# Swapping side chains on a minibinder for a helix-turn-helix protein

A tryptophan sits on one helix of our target, a helix-turn-helix protein from Actinomycetes, offering a broad ring among threonines and arginines. Facing it is a 91-residue minibinder, whose second helix and three strands form most of the interface.

Target sequence: MPSVRRQELAAFLRTRRARLTPADLGLPAGAGRRTPGLRREEVALLSGVGLTWYTWLEQGRPINASVQILDAVARTLRLDHAERAHLYRLAEVPSLPEPAQDVPEVQEILDNLALPACVLNARYDVLAWNAPYAVLWARTLSAPLAERNILWQSFMIPPCCTPFAQDRELELRDMVSTFRAGYGRRTGDPDWTDLIGRLSLASKEFRDMWAAQDVRAPTSRVKVYRHASAGDFGLTVTGFDLADLRMTVYTPADDESRERVAWLLDHPDAPPADHTHP

Starting binder: MSLRERVIEVFRDYVEEEEDEDTLLDRLQEAFDEDDGLFLIMVFYNDETGLLIIIVINAETGALEFVYRERDEIDPEEFADELLEAAEKVR

Folding the sequences together gives this model.
């Protein structure tokens, strides 16, 4: 049951969102719109937060909020000084910043690896990487922050353009299985719910795989990386647990693959595909 | 009024009264809270495709399922039964 303070916060946010229109914030009204005020999705977008996080805040759920996030919400809702002070009182914001997860040491380790490597959280967000990884995963890393996620990119990149296209379906099923297991350790987390909702909304293939509830034993296998300029080469993926994070390192599967990776790293601008998408 | 009847009424109003998705979510959450309070509800909607996703989460275990339907294809009784079945799968 939400506390009285959280219920008051929820009601305050709802009334302030309801008094604004898309036009007040320069947003289109879109055909089929049923909301006269701002949608929760629009507040979340403009504030740089997830829709699930904002929704649960407006429902009085216990949600972690930083001063920075509350400032962004306050700006989006056009709160004046008194209204901002009221928001902070209701939110009972902890003043302690959440500590960064081992970022300085992790980046130094990554920078001293010659092999392509990255650090992921259990949701498949790419948090850190080294230069060799950036060459091989340039498309993923060029995506907006909200889409810099291996699972998201694997479903959204056209099959003909994905580096691991040969075993794409198997890779997707393995990732969904791993993702579901990771969710089981983070139940109730709005960031996980938001990613599931966004994937479900965007991809029938994801919806089908989630519904199938496949259970797969983890397999170690050589994955074929396809590159139009460098040719195809084999990679083995090795994962190392770092507290709540996972460092992933890619090892060429044989000497020929090692040579092709080395060539690609020396020619990082070489075209990865020999076609463009319509 | 049973949970099923409340959920049907929520979907009927959503379809017939054209209530918005934030109201849909809040009324669904209220219906589940008034029953046993076990489930959290989230709603996602795509303006371009008209696709609606409803996620049901067991608040104690975090187990999660979802149902989906294009907004203009919703039959309130049928979709309510689908949502309740999804809730039972994660109970």
């Amino acid at each position: 049951m939400p506390s009285v303070r959280r219920q008051e916060l929820a009601a305050f946010l709802r009334t302030r969102r309801a008094r604004l229109t898309p036009a007040d914030l320069g947003l289109p009204a879109g055909a089929g719109r049923r909301t006269p005020g701002l949608r929760r999705e629009e507040v979340a977008l403009l504030s740089g937060v997830g829709l699930t996080w904002y929704t649960w805040l407006e429902q009085g759920r216990p949600i972690n909020a930083s001063v920075q996030i509350l400032d962004a919400v306050a700006r989006t809702l056009r709160l004046d000084h008194a209204e901002r002070a009221h928001l902070y009182r209701l939110a009972e914001v902890p003043s302690l910043p959440e500590p960064a997860q081992d970022v300085p040491e992790v980046q130094e380790i990554l920078d001293n690896l010659a092999l392509p490597a990255c650090v992921l959280n259990a949701r498949y967000d790419v948090l850190a990487w080294n230069a060799p990884y950036a060459v091989l995963w340039a498309r993923t890393l060029s995506a907006p922050l909200a889409e810099r996620n291996i699972l998201w990119q694997s479903f959204m990149i056209p099959p003909c353009c994905t580096p691991f296209a040969q075993d794409r379906e198997l890779e997707l099923r393995d990732m969904v299985s791993t993702f579901r297991a990771g969710y089981g350790r983070r139940t109730g987390d709005p960031d996980w719910t938001d990613l599931i909702g966004r994937l479900s909304l965007a991809s029938k293939e994801f919806r089908d795989m989630w519904a199938a509830q496949d259970v797969r034993a983890p397999t170690s296998r050589v994955k074929v990386y396809r590159h139009a300029s460098a040719g195809d080469f084999g990679l083995t993926v090795t994962g190392f647990d770092l507290a709540d994070l996972r460092m992933t390192v890619y090892t060429p599967a044989d000497d020929e693959s090692r040579e092709r990776v080395a060539w690609l790293l020396d020619h990082p601008d070489a075209p990865p595909a020999d076609h463009t998408h319509p | 009024m049973s949970l099923r009847e409340r959920v049907i009424e929520v979907f009927r109003d959503y379809v017939e009264e054209e209530e918005d998705e934030d109201t849909l979510l809040d009324r669904l959450q209220e219906a589940f809270d008034e029953d046993d309070g076990l489930f959290l509800i989230m709603v996602f909607y795509n303006d371009e495709t008209g696709l609606l996703i409803i996620i049901v989460i067991n608040a104690e275990t975090g187990a999660l399922e979802f149902v989906y339907r294009e907004r203009d294809e919703i039959d309130p009784e049928e979709f309510a039964d689908e949502l309740l079945e999804a809730a039972e799968k994660v109970r």

Every structure here is computed, and each effect on binding comes from a calculated interface score rather than an experiment. Each trial makes swaps in the binder and is compared with the baseline, the best design so far.

## F44Y and I53L

What do an added hydroxyl and a rebranched side chain do on neighboring strands? The score is essentially unchanged, and the baseline stays. Tyr44 keeps the phenylalanine's contacts with the target's Leu51, Gly197 and Leu201, adding hydrogen bonds to Thr52 and Asp194. Leu53 meets the target's Ser200 and Leu201 as isoleucine did. Lost contacts elsewhere, including those of the binder's Met42 and Ile57 with target Trp56, may offset the new bonds.

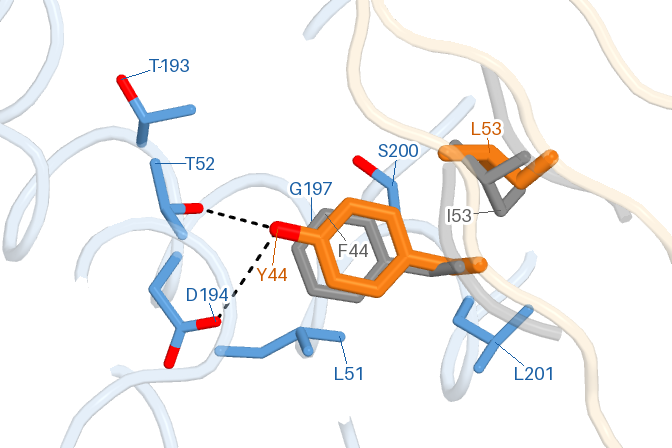
F44Y and I53L near target Thr52, Asp194, Ser200 and Leu201, with old side chains gray, new ones orange and target residues blue. In every panel, a dashed line is a polar contact in that particular model; only those that persist from model to model count as bonds in the text.

## M42Q, F44Y, I53L and I55M

What if two more strand swaps join that pair? This design is superior by the score, and all four enter the baseline. Gln42 trades methionine's broad nonpolar contact for hydrogen bonds to the target's Thr52 and Thr55. Met55 reaches target Thr193 and Ile196, which isoleucine only grazed, while Tyr44 bonds to Asp194. The earlier pair made no difference alone, so the additions probably matter, though their shares are unknown.

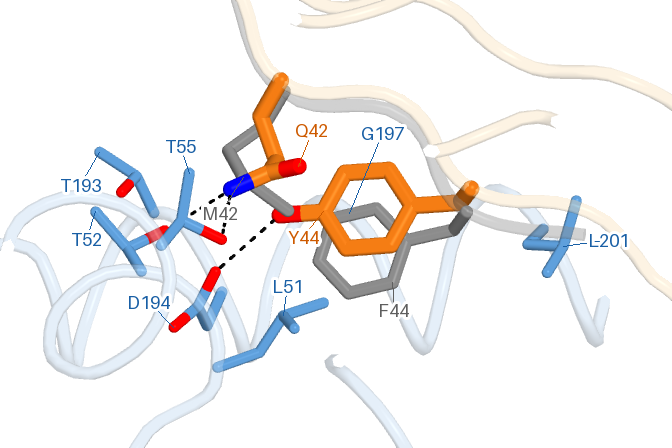
F44Y and M42Q beside target Leu51, Thr52, Thr55 and Asp194.

## L25Q, D33E, Y44F and L53I

How do two swaps in helix 2 fare alongside two strand reversions? The result is far inferior by the score, and is dropped. Gln25 largely gives up leucine's contact with the target's Thr55, and Phe44 cannot hydrogen-bond to Asp194. Glu33 preserves a salt bridge to target Arg61, and Ile53 keeps leucine's partners. The binder's Gln42 also shifts away from Thr55, so weakened contact around that threonine is one plausible cause.

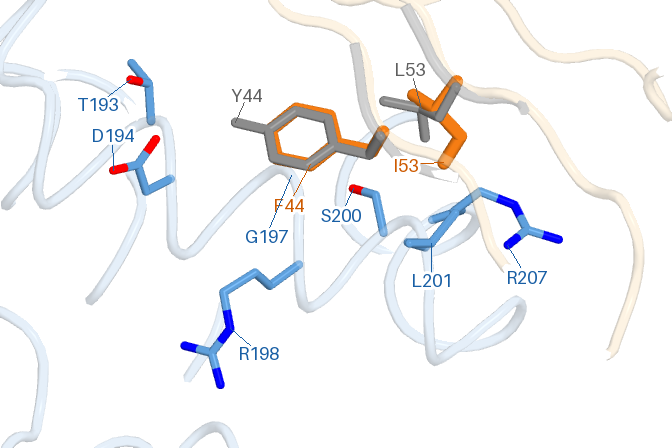
Y44F and L53I with target Asp194, Gly197, Ser200 and Leu201.

## L40M and F66W

What happens with methionine on strand 1 and tryptophan on strand 3? By the score this pair is inferior, so the baseline stands. Met40 still touches the target's Trp56, and Trp66 retains Ser200, Arg207 and Trp210. These unchanged contacts do not explain the decline.

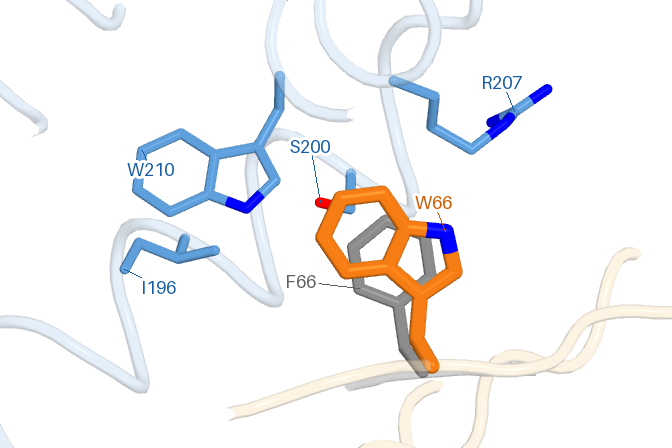
F66W among target Ser200, Arg207 and Trp210.

## E18A and Q42N

Does it matter if a loop residue and a strand residue both get shorter? The score hardly moves, and neither swap is kept. Ala18 still meets the target's Arg34. Asn42, a carbon shorter than glutamine, loses the hydrogen bonds to target Thr52 and Thr55, along with the Leu51 contact. Those bonds therefore seem dispensable here, a warning against crediting them for the earlier gain.

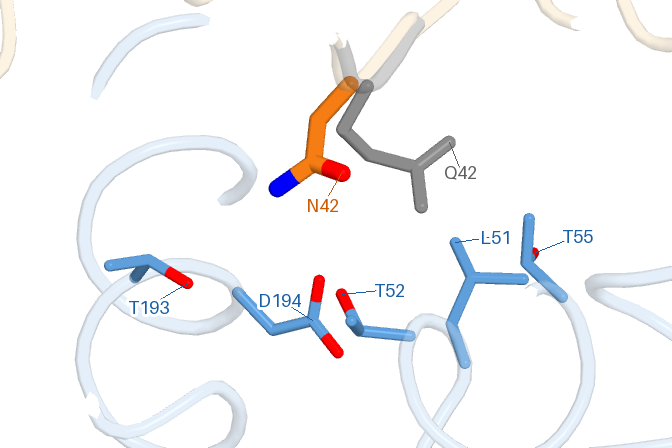
Q42N beside target Leu51, Thr52 and Thr55.

## Y14E, D22N, Y44I and D47E

What comes of replacing two tyrosines and two aspartates? The variant proves far inferior by the score and is set aside. Glu14, in helix 1, loses the target's Arg34. Neutral Asn22 forfeits a salt bridge to target Arg17 and a hydrogen bond to Arg40's backbone, while Glu47 lets go of Arg39 despite keeping its charge. Ile44 no longer reaches target Leu51, Asp194 or Arg198. These scattered losses probably add up.

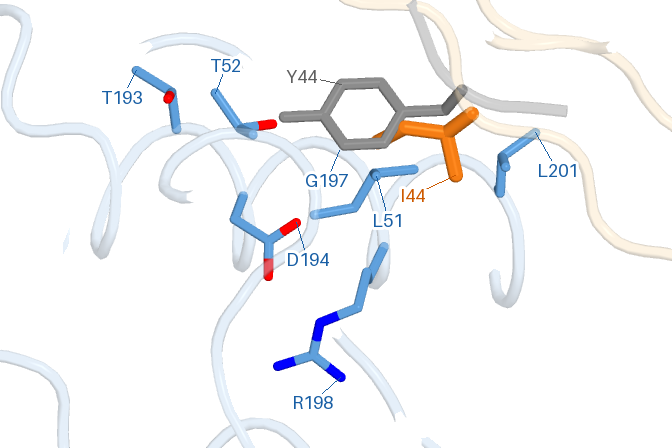
Y44I near target Leu51, Asp194, Gly197, Arg198 and Leu201.

## D20Q and N46L

What about an uncharged loop residue and a greasier one on strand 1? The score calls it a draw, leaving the baseline in place. Gln20 keeps the target's Thr35 but loses Arg34, and Leu46 touches target Leu201 just as asparagine did. The binder's Tyr44 gains a hydrogen bond to the target's Thr193 backbone, without a net predicted benefit.

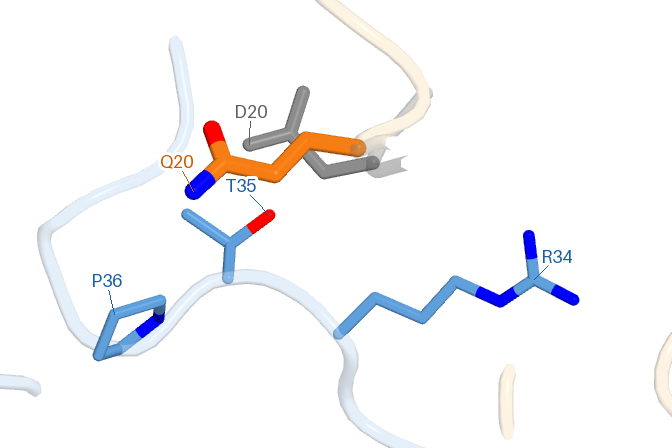
D20Q next to target Arg34, Thr35 and Pro36.

## E19F and L53W

How do aromatic rings fare in a loop and on strand 2? They are far inferior by the score, and are discarded. Previously, the binder's Glu19 made a backbone hydrogen bond to target Arg34, and Leu53 lay against Ser200 and Leu201. The variant has no reliably predicted placement, so its contacts cannot be read. Tryptophan may be too bulky against that helix, but E19F could also be responsible.

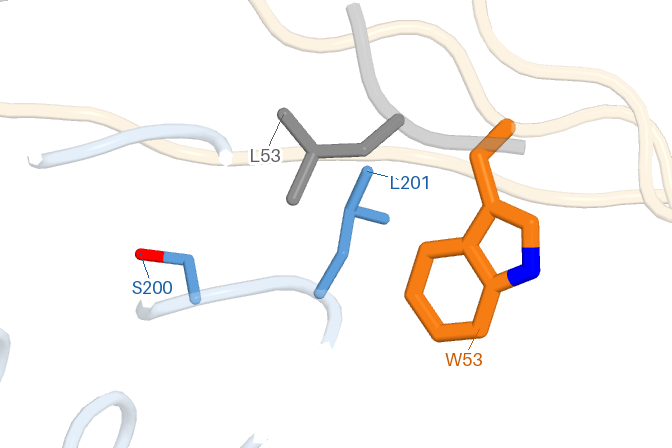
L53W with target Ser200 and Leu201.

## G62M and F66Y

What does adding a side chain and a hydroxyl to strand 3 do? The design comes out inferior by the score and is not kept. Met62 preserves glycine's backbone hydrogen bond to target Tyr183 and adds contact with Thr187 and Gly188, but the binder's neighboring Thr61 loses its backbone bond to Thr187. Tyr66 gains a hydrogen bond to target Ser200 while leaving Trp210. The lost interactions may outweigh the new ones.

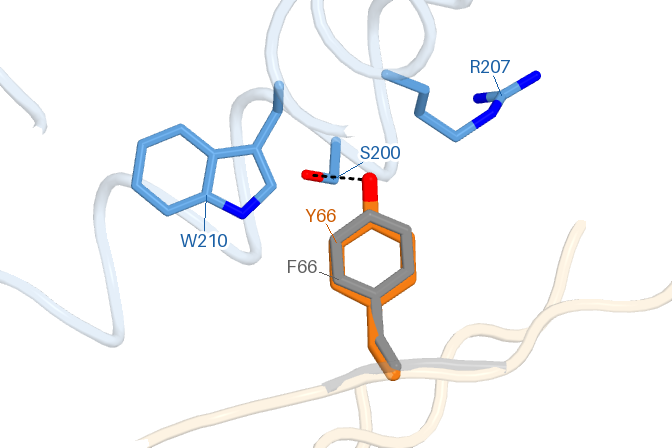
F66Y near target Ser200, Arg207 and Trp210.

## I57V and Y68L

What follows from smaller side chains on strands 2 and 3? The pair is superior by the score, and both swaps join the baseline. Val57 still touches the target's Thr193, and Leu68 meets Arg207 as tyrosine did. The binder's Leu51 even loses contact with target Leu201, so the contacts offer no explanation for the gain.

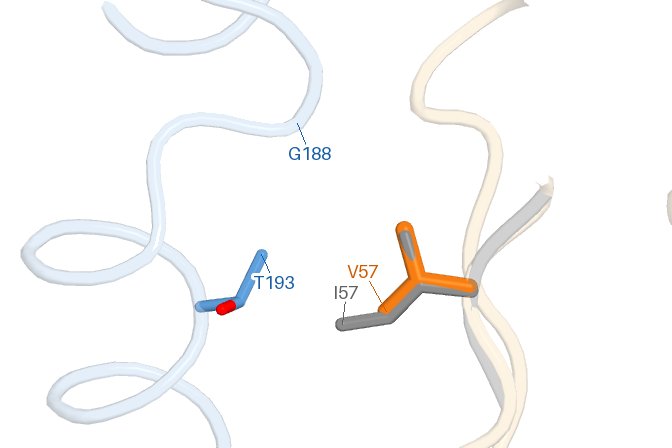
I57V beside target Gly188 and Thr193.

## E21F and D22V

What if two adjacent acids in helix 2 become hydrophobic? By the score the result is superior, and both carry forward. Glu21 only brushed the target's Arg34, whereas Phe21 rests against target Leu51. Val22 gives up aspartate's links to Arg17 and Arg40 to touch Glu41 and that same leucine. The binder's Gln42 gains target Thr52, Trp56 and a backbone hydrogen bond from Thr193, while its Tyr14 and Glu18 release Arg34. Covering the target's leucine plausibly repays the lost polar contacts.

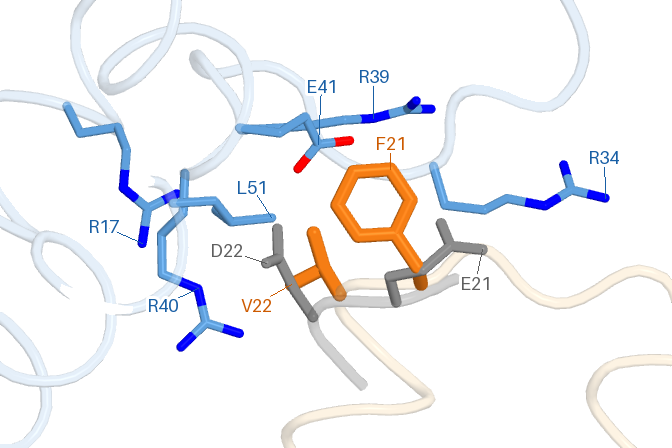
D22V and E21F with target Arg17, Arg40, Glu41 and Leu51.

## D20V, L25Y, Q29H and M55G

How does the binder respond to a loop valine, two rings in helix 2 and a strand glycine? The combination is far inferior by the score and is rejected. In the baseline, Asp20 sits near the target's like-charged Glu41, Leu25 contacts Thr52 and Thr55, Gln29 meets Arg61, and Met55 covers Thr193 and Gly197. The variant's position on the target is uncertain. Tyrosine might crowd the threonines, and glycine could leave a gap or destabilize the strand.

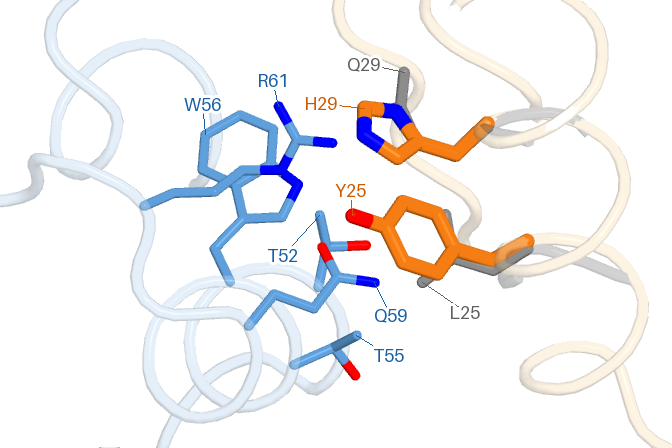
L25Y and Q29H, with the variant laid onto the earlier design's pose, near target Thr52, Thr55, Trp56 and Arg61.

## L40V and I54V

What do two valines do in the strands? The score stays about level, and the baseline is retained. Val40 loses leucine's contact with the target's Trp56, while binder position 54 has no lasting contact either way. Touching the tryptophan from position 40 appears optional.

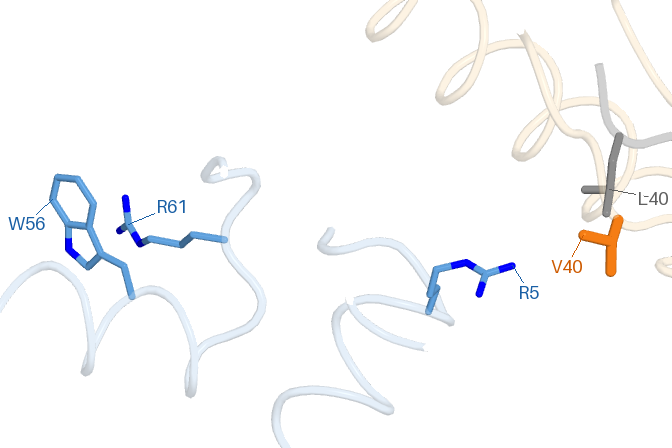
L40V near target Trp56 and Arg61.

## Q42R and L53Y

How do larger polar groups fare on strands 1 and 2? The score rates them far inferior, and neither is adopted. Arg42 still hydrogen-bonds to the target's Thr193 but loses glutamine's close fit against Thr52 and Trp56. Tyr53 bonds to target Ser200 and touches Gly197, yet leaves Leu201. The binder's Phe21 and Val22 also lose target Leu51, and Leu25 loses Thr55, suggesting that the added bulk displaces helix 2.

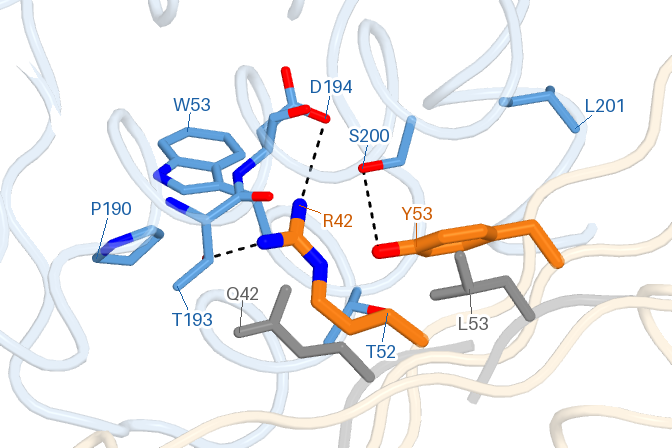
Q42R and L53Y with target Thr52, Thr193, Ser200 and Leu201.

## F21L and L68R

What about a leucine in helix 2 and an arginine on strand 3? This variant is inferior by the score, so the baseline holds. Leu21 fails to reach the target's Leu51 as phenylalanine did. Arg68 still touches target Arg207 but brings a like charge beside it. Either the lost contact or the repulsion could account for the drop.

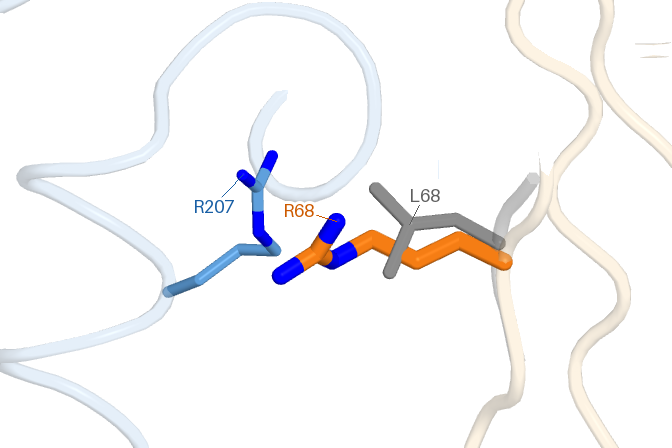
L68R beside target Arg207.

## What this target wants

The best design carries E21F, D22V, M42Q, F44Y, I53L, I55M, I57V and Y68L. It is far superior to the start by the score, with a confidently predicted interface.

Final binder: MSLRERVIEVFRDYVEEEEDFVTLLDRLQEAFDEDDGLFLIQVYYNDETGLLLIMVVNAETGALEFVLRERDEIDPEEFADELLEAAEKVR

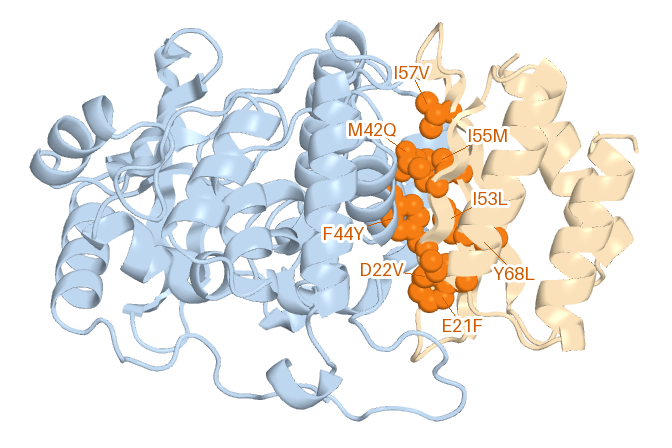
The whole final complex, with the target pale blue, the binder pale orange and side chains that differ from the start as orange spheres.

The predictions favor a nonpolar face on the binder's helix 2: Phe21 and Val22 over target Leu51, and Leu25 against Thr52 and Thr55. Nearby, the binder's Asp26 and Asp33 pair with target Arg40 and Arg61.

On the strands, they favor binder Gln42 among target Thr52, Trp56 and Thr193, and Tyr44 reaching Asp194, although neither residue's hydrogen bonds are shown to be essential. The binder's Leu53, Met55, Val57, Leu64 and Phe66 supply hydrophobic cover along the target's surface from Thr193 to Arg207, where uncharged Leu68 also rests. Backbone hydrogen bonds from binder Thr61 and Gly62 hold target Thr187 and Tyr183.

The predictions lean against large rings at binder position 53, anything bigger than phenylalanine at 66, glutamine or tyrosine at 25, glycine at 55 and arginine at 42 or 68. Each came with other swaps, so these are cautions rather than isolated effects. Overall, the computed gains go with nonpolar coverage and suitably sized side chains more consistently than with extra hydrogen bonds.